Fitting a nanobody to a helical face of ribosomal protein uS11c

How does a binder grip a surface made largely of side chains that are content in water? That was the problem posed by a mostly helical site on small ribosomal subunit protein uS11c from Chlorella vulgaris, where acids, bases and amides lay among scattered nonpolar groups. Burying a polar group costs energy unless the binder offers it a partner in place of the water it loses.

The target sequence: MAKKIEKSAKKKFREKVLLGVAHIQSTFNNTIVTITTNKGNVLAWSSAGACGFKGARKKTPLAAKQAAENAAQTCVSQGMREIRVNVKGAGAGREAALRGLRDAGLNITIIRDITPIPHNGCRPPKKRRI

The starting nanobody: AVQLQASGGGFVQPGGSLRLSCAASGFTDPIFRTGWFRQAPGKEREFVSYILTKTGSTYYEDSVKGRFTISRDNSKNTVYLQMNSLRAEDTATYYCAALTYSSSPGGNYDYWGQGTQVTVSS

Structure prediction before any mutation:
């Protein structure tokens, strides 16, 4: 197999971003990891699909861990040290993604589970508005 | 010139051991992750193991856990795969690959070495 080099011109962020926010969305089909600034500007992202995993392999801890590591790599190279994490979803990949961020060299300071929790202890009315 | 050179393959009986080496040279952009993959004839390439350069964290495919150990010698820019308790199903061409810190975070490994053959047979 011949050596392959895939690099495109990169925009340089002149601002050193020491603290970021990771957004982990773990579904049954995929894990997506997006790292942003505190203002919400996307710095990097990856997913199980983007890492080359297909089908049922996208649901594996390996795929989730690699997605998190890949998203973190650019941010770490740009000086990021600390990260806060918002996690959405109940997939098995959420713990692996958290480990991936830490193993890539980011210090996780806060983890927030923002998964919506359906509450249906009483059946809600099914009224329509006219 | 950026190169990854895999070596250390050979013929071995079942239960035997081999150590593969992946020597990296010419990288001006630091390597973030080094991985080992294998491909048997007629089959898809499959993941074996990886190691992260900065933290030393490792990951293994389930079928090789406890038998294979990945490690890195930072002074030589070389990653090793110690393969113990080899089985016939481990027969394959083994490739090392690398992802650097400037590689696309949404991509696969960007750099691939030549393969080294591992044959496990009586």
């Amino acid at each position: 197999m011949a050596k392959k080099i895939e690099k495109s011109a990169k925009k340089k962020f002149r601002e050193k971003v020491l603290l970021g926010v990771a957004h982990i969305q773990s579904t049954f089909n995929n894990t997506i990891v997006t790292i942003t600034t505190n203002k919400g500007n996307v710095l990097a992202w990856s997913s199980a699909g983007a890492c080359g995993f297909k089908g049922a392999r996208k649901k594996t801890p390996l795929a989730a861990k690699q997605a998190a590591e890949n998203a973190a790599q650019t941010c770490v190279s740009q000086g990021m040290r600390e990260i806060r994490v918002n996690v959405k979803g109940a997939g098995a990949g959420r713990e692996a993604a958290l480990r991936g961020l830490r193993d890539a060299g980011l210090n996780i300071t806060i983890i927030r589970d923002i998964t919506p929790i359906p509450h249906n202890g009483c059946r809600p009315p099914k009224k329509r508005r006219i | 010139a950026v190169q990854l050179q895999a070596s250390g393959g050979g013929f071995v009986q079942p239960g035997g051991s081999l150590r593969l080496s992946c020597a990296a040279s010419g990288f001006t952009d630091p390597i973030f992750r080094t991985g080992w993959f294998r491909q048997a004839p007629g089959k898809e390439r499959e993941f074996v193991s990886y190691i992260l350069t900065k933290t030393g964290s490792t990951y293994y495919e389930d079928s090789v856990k406890g038998r294979f150990t990945i490690s890195r010698d930072n002074s030589k820019n070389t990653v090793y795969l110690q393969m113990n308790s080899l089985r016939a199903e481990d027969t394959a061409t083994y490739y090392c690959a690398a992802l650097t810190y400037s590689s696309s975070p949404g991509g696969n490994y960007d750099y691939w070495g030549q393969g080294t053959q591992v044959t496990v047979s009586s």

All structures and binding effects here were computed, and none of these nanobodies was made or tested. At each step, a script applied one or more replacements to the baseline, the best design up to that point. Residues are numbered sequentially along each chain, without an antibody numbering scheme.

Step 1 combined L52->Y in the binder's CDR2 loop with L99->Y and G107->L in CDR3, and scored far below the baseline. Binder L52 had rested against target E69 and D103, L99 against target Q73, and the G107 backbone had hydrogen bonded to target N70. All three replacements added bulk, so crowding was plausible, but the variant had no reliable placement from which to judge.

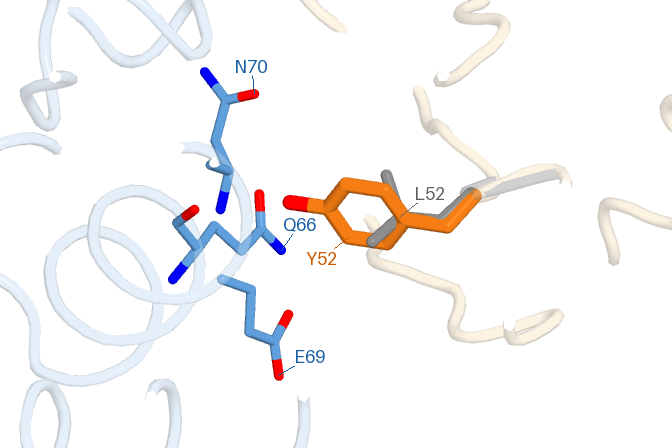
L52->Y with target Q66, E69 and N70, the old binder overlaid on the new pose; close-ups show old side chains in gray, new ones in orange and target residues in blue. Throughout, dashed lines are the polar contacts of just the one model drawn; the text follows the consensus of the predictions, so the two can differ.

Step 2 made S102->W, P105->Y and G106->F in CDR3, giving a poorer predicted binder. The tryptophan reached target K10, K12 and Q78, the tyrosine met target K7, and the phenylalanine's backbone bonded to target N70. However, binder P105's backbone hydrogen bonds to target S46 and N70 disappeared, as did the contacts of binder Y101 and S103 with target Q73. The gains apparently did not cover the losses.

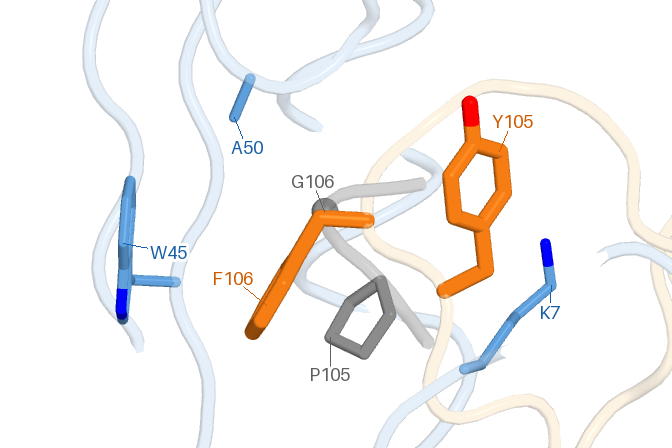
Overlay of P105->Y and G106->F with target K7, W45 and A50.

Step 3 introduced L52->D and T55->D in CDR2, and the modelled interface deteriorated sharply. The leucine had lain against target E69 and D103, while the threonine had hydrogen bonded to the D103 backbone. No dependable pose emerged. Placing carboxylates beside this acidic patch probably caused repulsion, though neither replacement was tried alone.

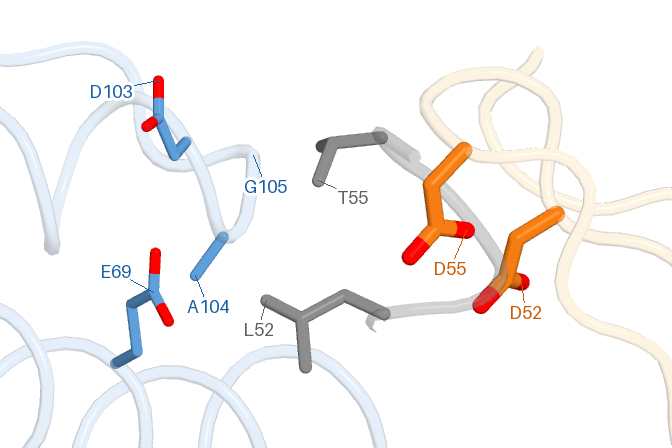
L52->D and T55->D with target E69, D103, A104 and G105.

Step 4, F32->Y in CDR1, scored far below the baseline. The phenylalanine ring had nestled among target E69, Q73 and A104, and adding a single hydroxyl left the binding geometry uncertain. Perhaps that spot had neither room nor a hydrogen bond partner for the extra oxygen.

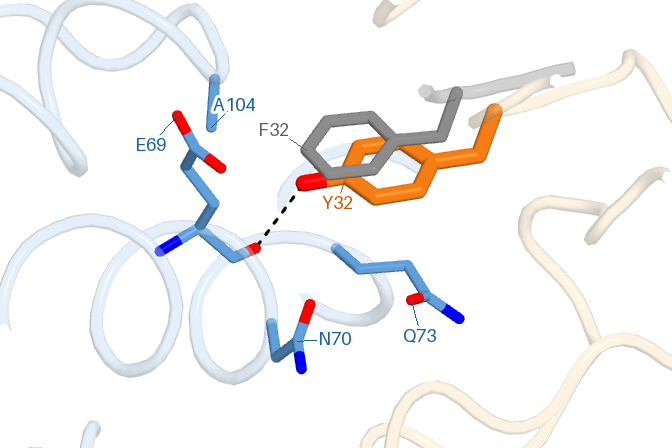
F32->Y with target E69, N70, Q73 and A104.

Step 5 tried Y59->E in CDR2 and scored about level with the baseline, so it was not kept. Like the tyrosine, the glutamate lay against target L62 and K65, but it exchanged a hydrogen bond to the L62 backbone for a salt bridge to K65. The binder also shifted, and the changes seemed to cancel out.

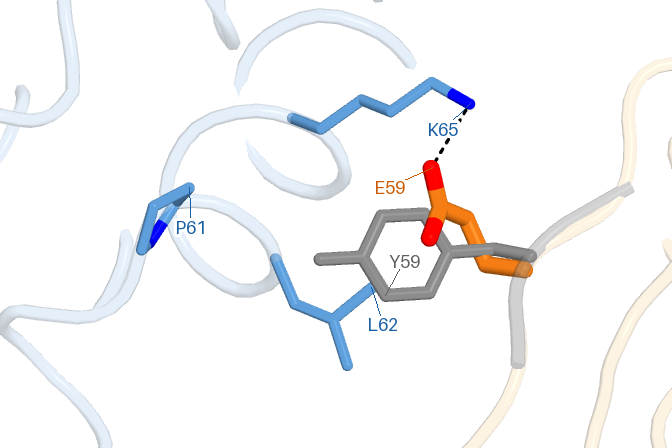
Y59->E with target P61, L62 and K65.

Step 6, K54->M in CDR2, produced a better predicted binder and became the baseline. The lysine had held its positive charge near that of target R81, whereas methionine settled against target V76 and G105. A flexible, uncharged side chain of similar length likely relieved the repulsion while covering some nonpolar surface.

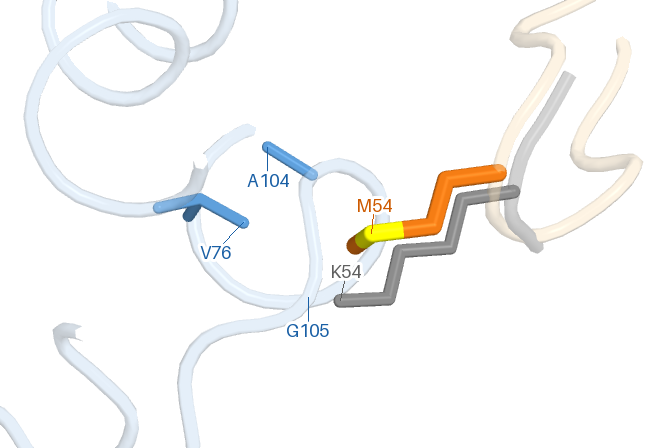
K54->M with target V76, A104 and G105.

Step 7 paired L99->E with P105->Y in CDR3 and scored far below the new baseline. The leucine had only grazed target N70 and Q73, but the proline had sat against N70 and made backbone hydrogen bonds to target S46 and N70. The variant could not be placed with confidence. Either the added charge or the loss of proline's rigidity may have unsettled the loop.

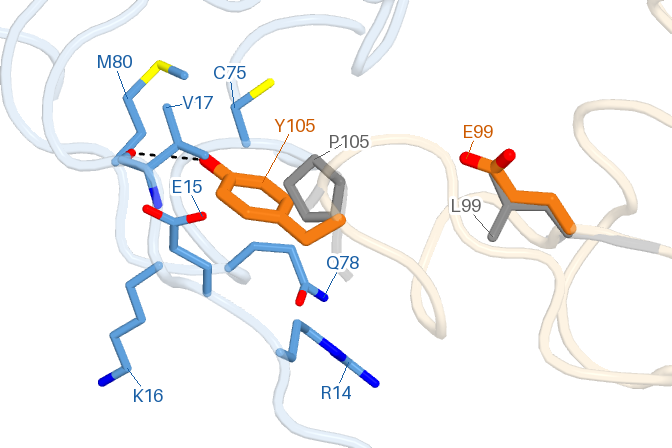
Overlay of L99->E and P105->Y with target residues including R14, K16, Q78 and M80.

In step 8, R33->M in CDR1 made the modelled interface deteriorate greatly. The arginine had formed a salt bridge with target E69, hydrogen bonded to N70 and leaned on Q66. Methionine could mimic its greasy stem but not its charged, hydrogen-donating tip, which probably explained why no convincing pose remained.

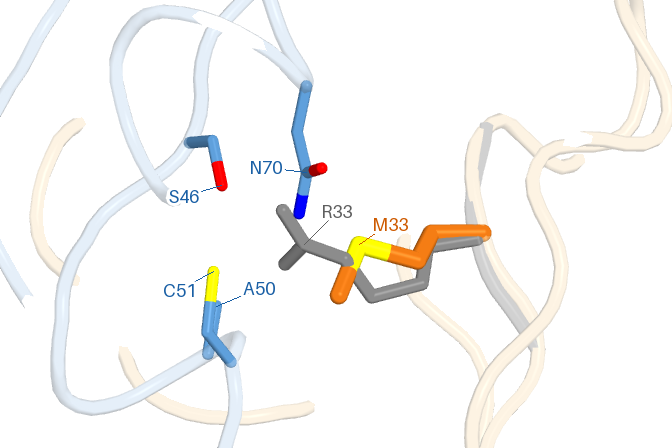
Overlay of R33->M with target S46, A50, C51 and N70.

Step 9, G106->P in CDR3, left predicted binding essentially unchanged and was not carried forward. The glycine had skimmed target W45, S46, A50 and C51. In a shifted pose, the proline instead touched target N70 and bonded to it through the backbone, while neighbouring binder P105 lost its backbone bonds. The loop appeared to swap one attachment for another of similar worth.

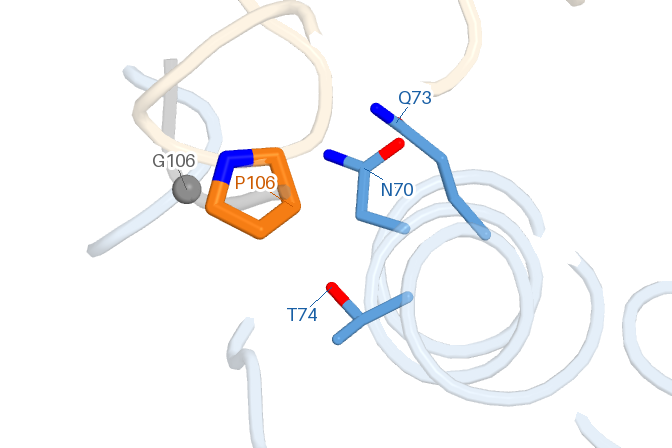
Overlay of G106->P with target N70, Q73 and T74.

Step 10 brought together S57->K in CDR2 with L99->T and G106->F in CDR3, and scored above the baseline, so all three were kept. The phenylalanine lay against target W45 and A50, which glycine had only brushed. The lysine retained the serine's contact with target D103 and brought a complementary charge, although no salt bridge appeared. The threonine stayed at the fringe of target Q73. Added nonpolar contact and better charge matching were both plausible causes, but could not be separated.

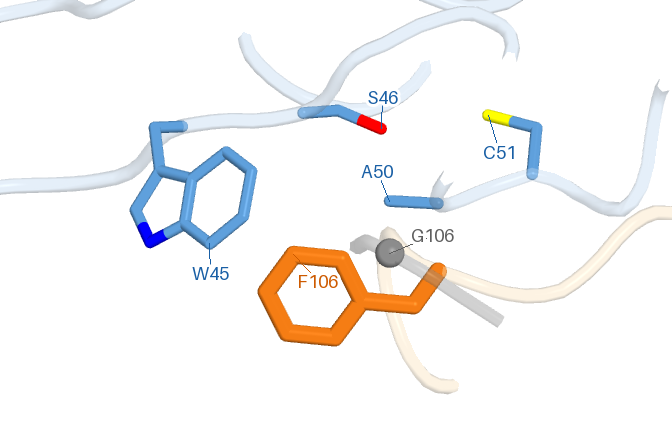
G106->F with target W45, S46, A50 and C51.

Step 11 made T55->G in CDR2 and F106->G in CDR3, yielding a much poorer predicted binder. Binder position 55 lost its hold on target D103, including the hydrogen bond to that residue's backbone, and position 106 kept only a glancing touch on target A50. The pose moved, parting binder F32 from target A104 and binder M54 from target V76. Removing both side chains probably cost loop stiffness as well as contact.

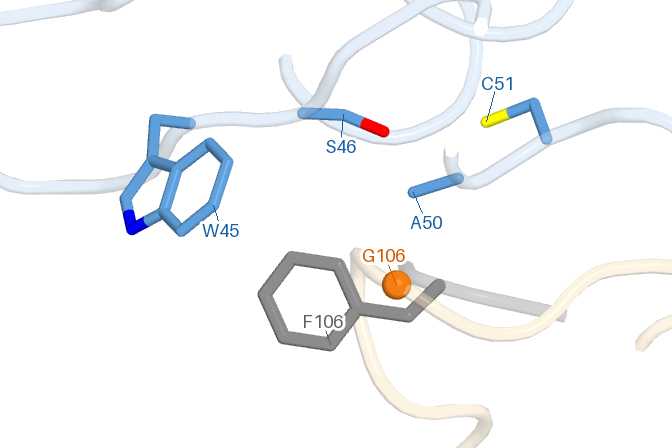
F106->G with target W45, S46, A50 and C51.

With R33->H in CDR1 and Y50->N in CDR2, step 12 scored far below the baseline. The arginine had engaged target E69 and N70, while the tyrosine had covered target L62, Q66 and E69 and hydrogen bonded to K65 and E69. The shorter side chains presumably could not span the same distances, although there was no trustworthy pose to confirm it.

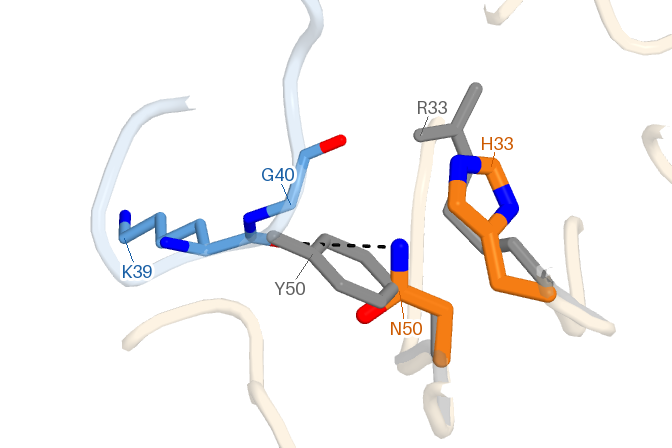
Overlay of R33->H and Y50->N with target K39 and G40.

Step 13 combined R33->T in CDR1 with S102->H in CDR3, and the modelled interface deteriorated severely, leaving no well-defined complex. The serine had lacked a steady target partner. Given step 8, losing the arginine's bonds to target E69 and N70 was the likelier cause, but the histidine could not be cleared.

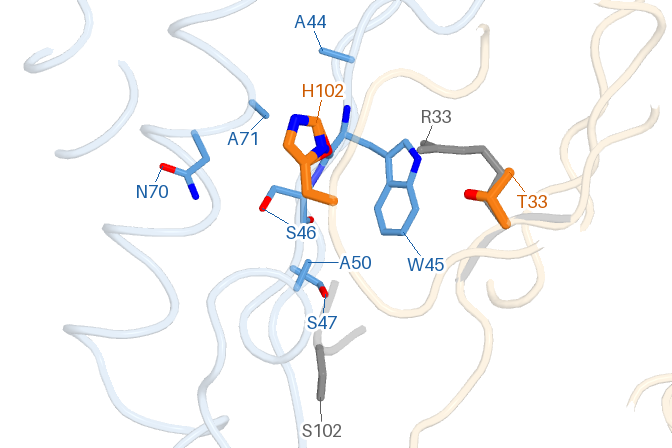
Overlay of R33->T and S102->H with target residues including W45, S46 and N70.

Step 14, F32->T in CDR1, was a far poorer predicted binder with no settled placement. A small, polar threonine was unlikely to fill the space that the ring had occupied among target E69, Q73 and A104. Together with the tyrosine result, this suggested a position sensitive to both size and polarity.

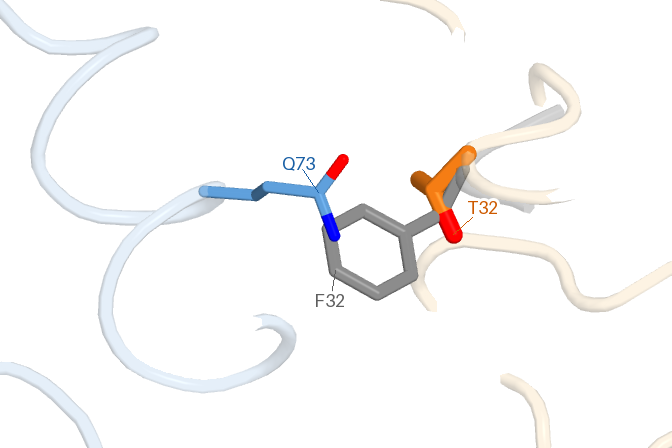
Overlay of F32->T with target Q73.

Step 15 introduced K57->D in CDR2 and F106->P in CDR3, and scored far below the baseline. One replacement put an acid where lysine had touched target D103, and the other removed the ring lying on target W45 and A50. Charge repulsion was a reasonable suspect, but the predicted arrangement was too uncertain to apportion blame.

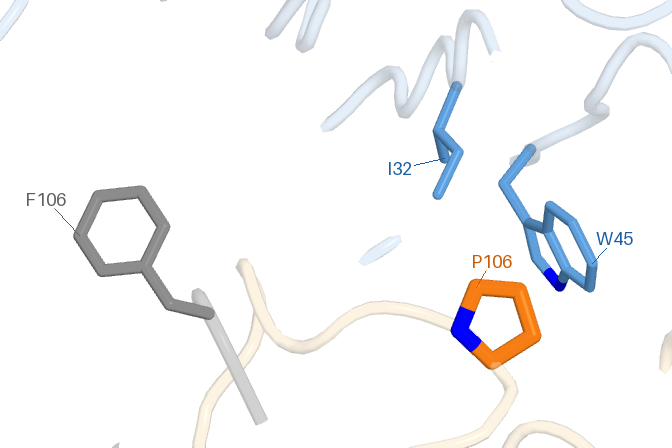
Overlay of F106->P with target I32 and W45.

In step 16, the CDR3 replacements S102->L, P105->T and Y109->Q gave a much poorer predicted binder, without a credible pose. Of the original residues, only the proline had been well engaged, with target S46 and N70. The serine had no lasting contact, and the tyrosine just reached target Q66. A change in loop shape was possible, but the contacts did not settle the cause.

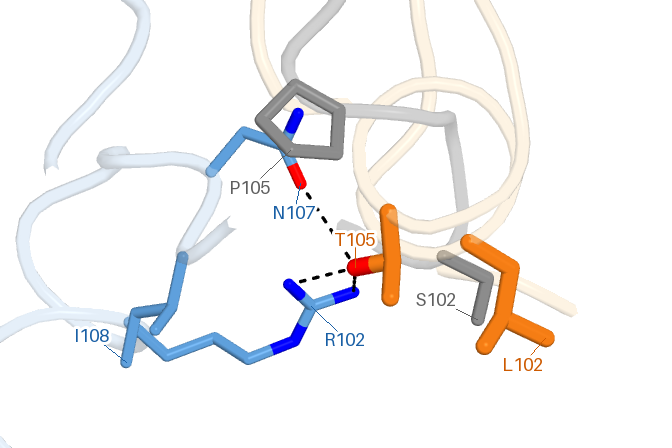
Overlay of S102->L and P105->T with target R102, N107 and I108.

Step 17 paired T99->R with F106->P in CDR3, and the modelled interface improved, making this the baseline. Where threonine had hardly reached target Q73, arginine lay along N70 and Q73 and hydrogen bonded to Q73. The new proline had no steady contact and binder P105 let go of target S46 and N70, but binder N108 gained hydrogen bonds to target Q66 and N70. The loop seemed to profit from trading its nonpolar contact for a fuller hold on the target's amides. Proline's acceptance here also pointed toward K57->D as the trouble in step 15.

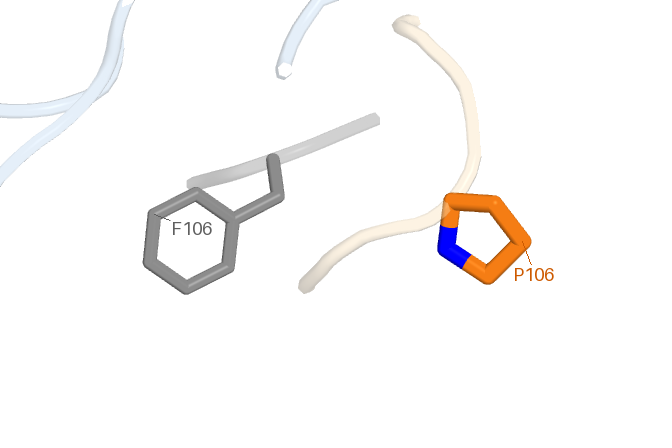
Overlay of F106->P, with no target residue near enough to draw.

Step 18 tried R33->H alone in CDR1 and scored far below the baseline, with no reliable pose. Histidine is shorter than arginine and mostly uncharged at neutral pH, so it probably could not maintain the salt bridge to target E69 while also reaching Q66 and N70.

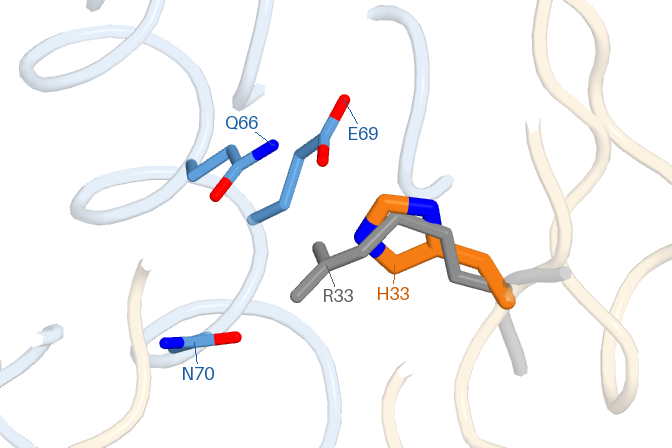
R33->H with target Q66, E69 and N70.

The best design was the one from step 17, a far better predicted binder than the start, with a confidently modelled interface. Its net replacements were K54->M, S57->K, L99->R and G106->P.

The final sequence: AVQLQASGGGFVQPGGSLRLSCAASGFTDPIFRTGWFRQAPGKEREFVSYILTMTGKTYYEDSVKGRFTISRDNSKNTVYLQMNSLRAEDTATYYCAARTYSSSPPGNYDYWGQGTQVTVSS

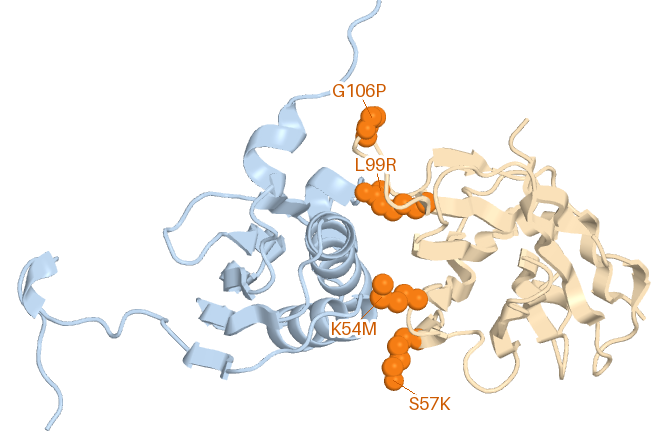
The final complex, with the target in pale blue, the binder in pale orange and side chains that differ from the start as orange spheres.

For this target, the predictions favored a binder built around the helix bearing target Q66, E69, N70 and Q73. They called for arginine at binder position 33 to pair with target E69, and phenylalanine at binder position 32, where neither tyrosine nor threonine served. Binder Y50, L52 and T55 supplied aromatic, aliphatic and hydrogen bonding contacts around target E69 and D103, although they were only ever changed alongside other residues. In the framework, which was never varied, binder F47 covered target L62, and binder E44 formed a salt bridge with target R57 in the final model.

Around that core, the predictions preferred methionine to lysine at binder position 54 and accepted tyrosine or glutamate at 59. As parts of combined changes, they favored lysine at 57 and a long hydrogen bond donor, arginine, at 99, while 106 could be phenylalanine or proline depending on its company. The changes to avoid, by these predictions, were replacing binder F32 or R33, placing acids opposite target E69 and D103, and disturbing CDR3's hold on target N70 and Q73 without an equally good substitute.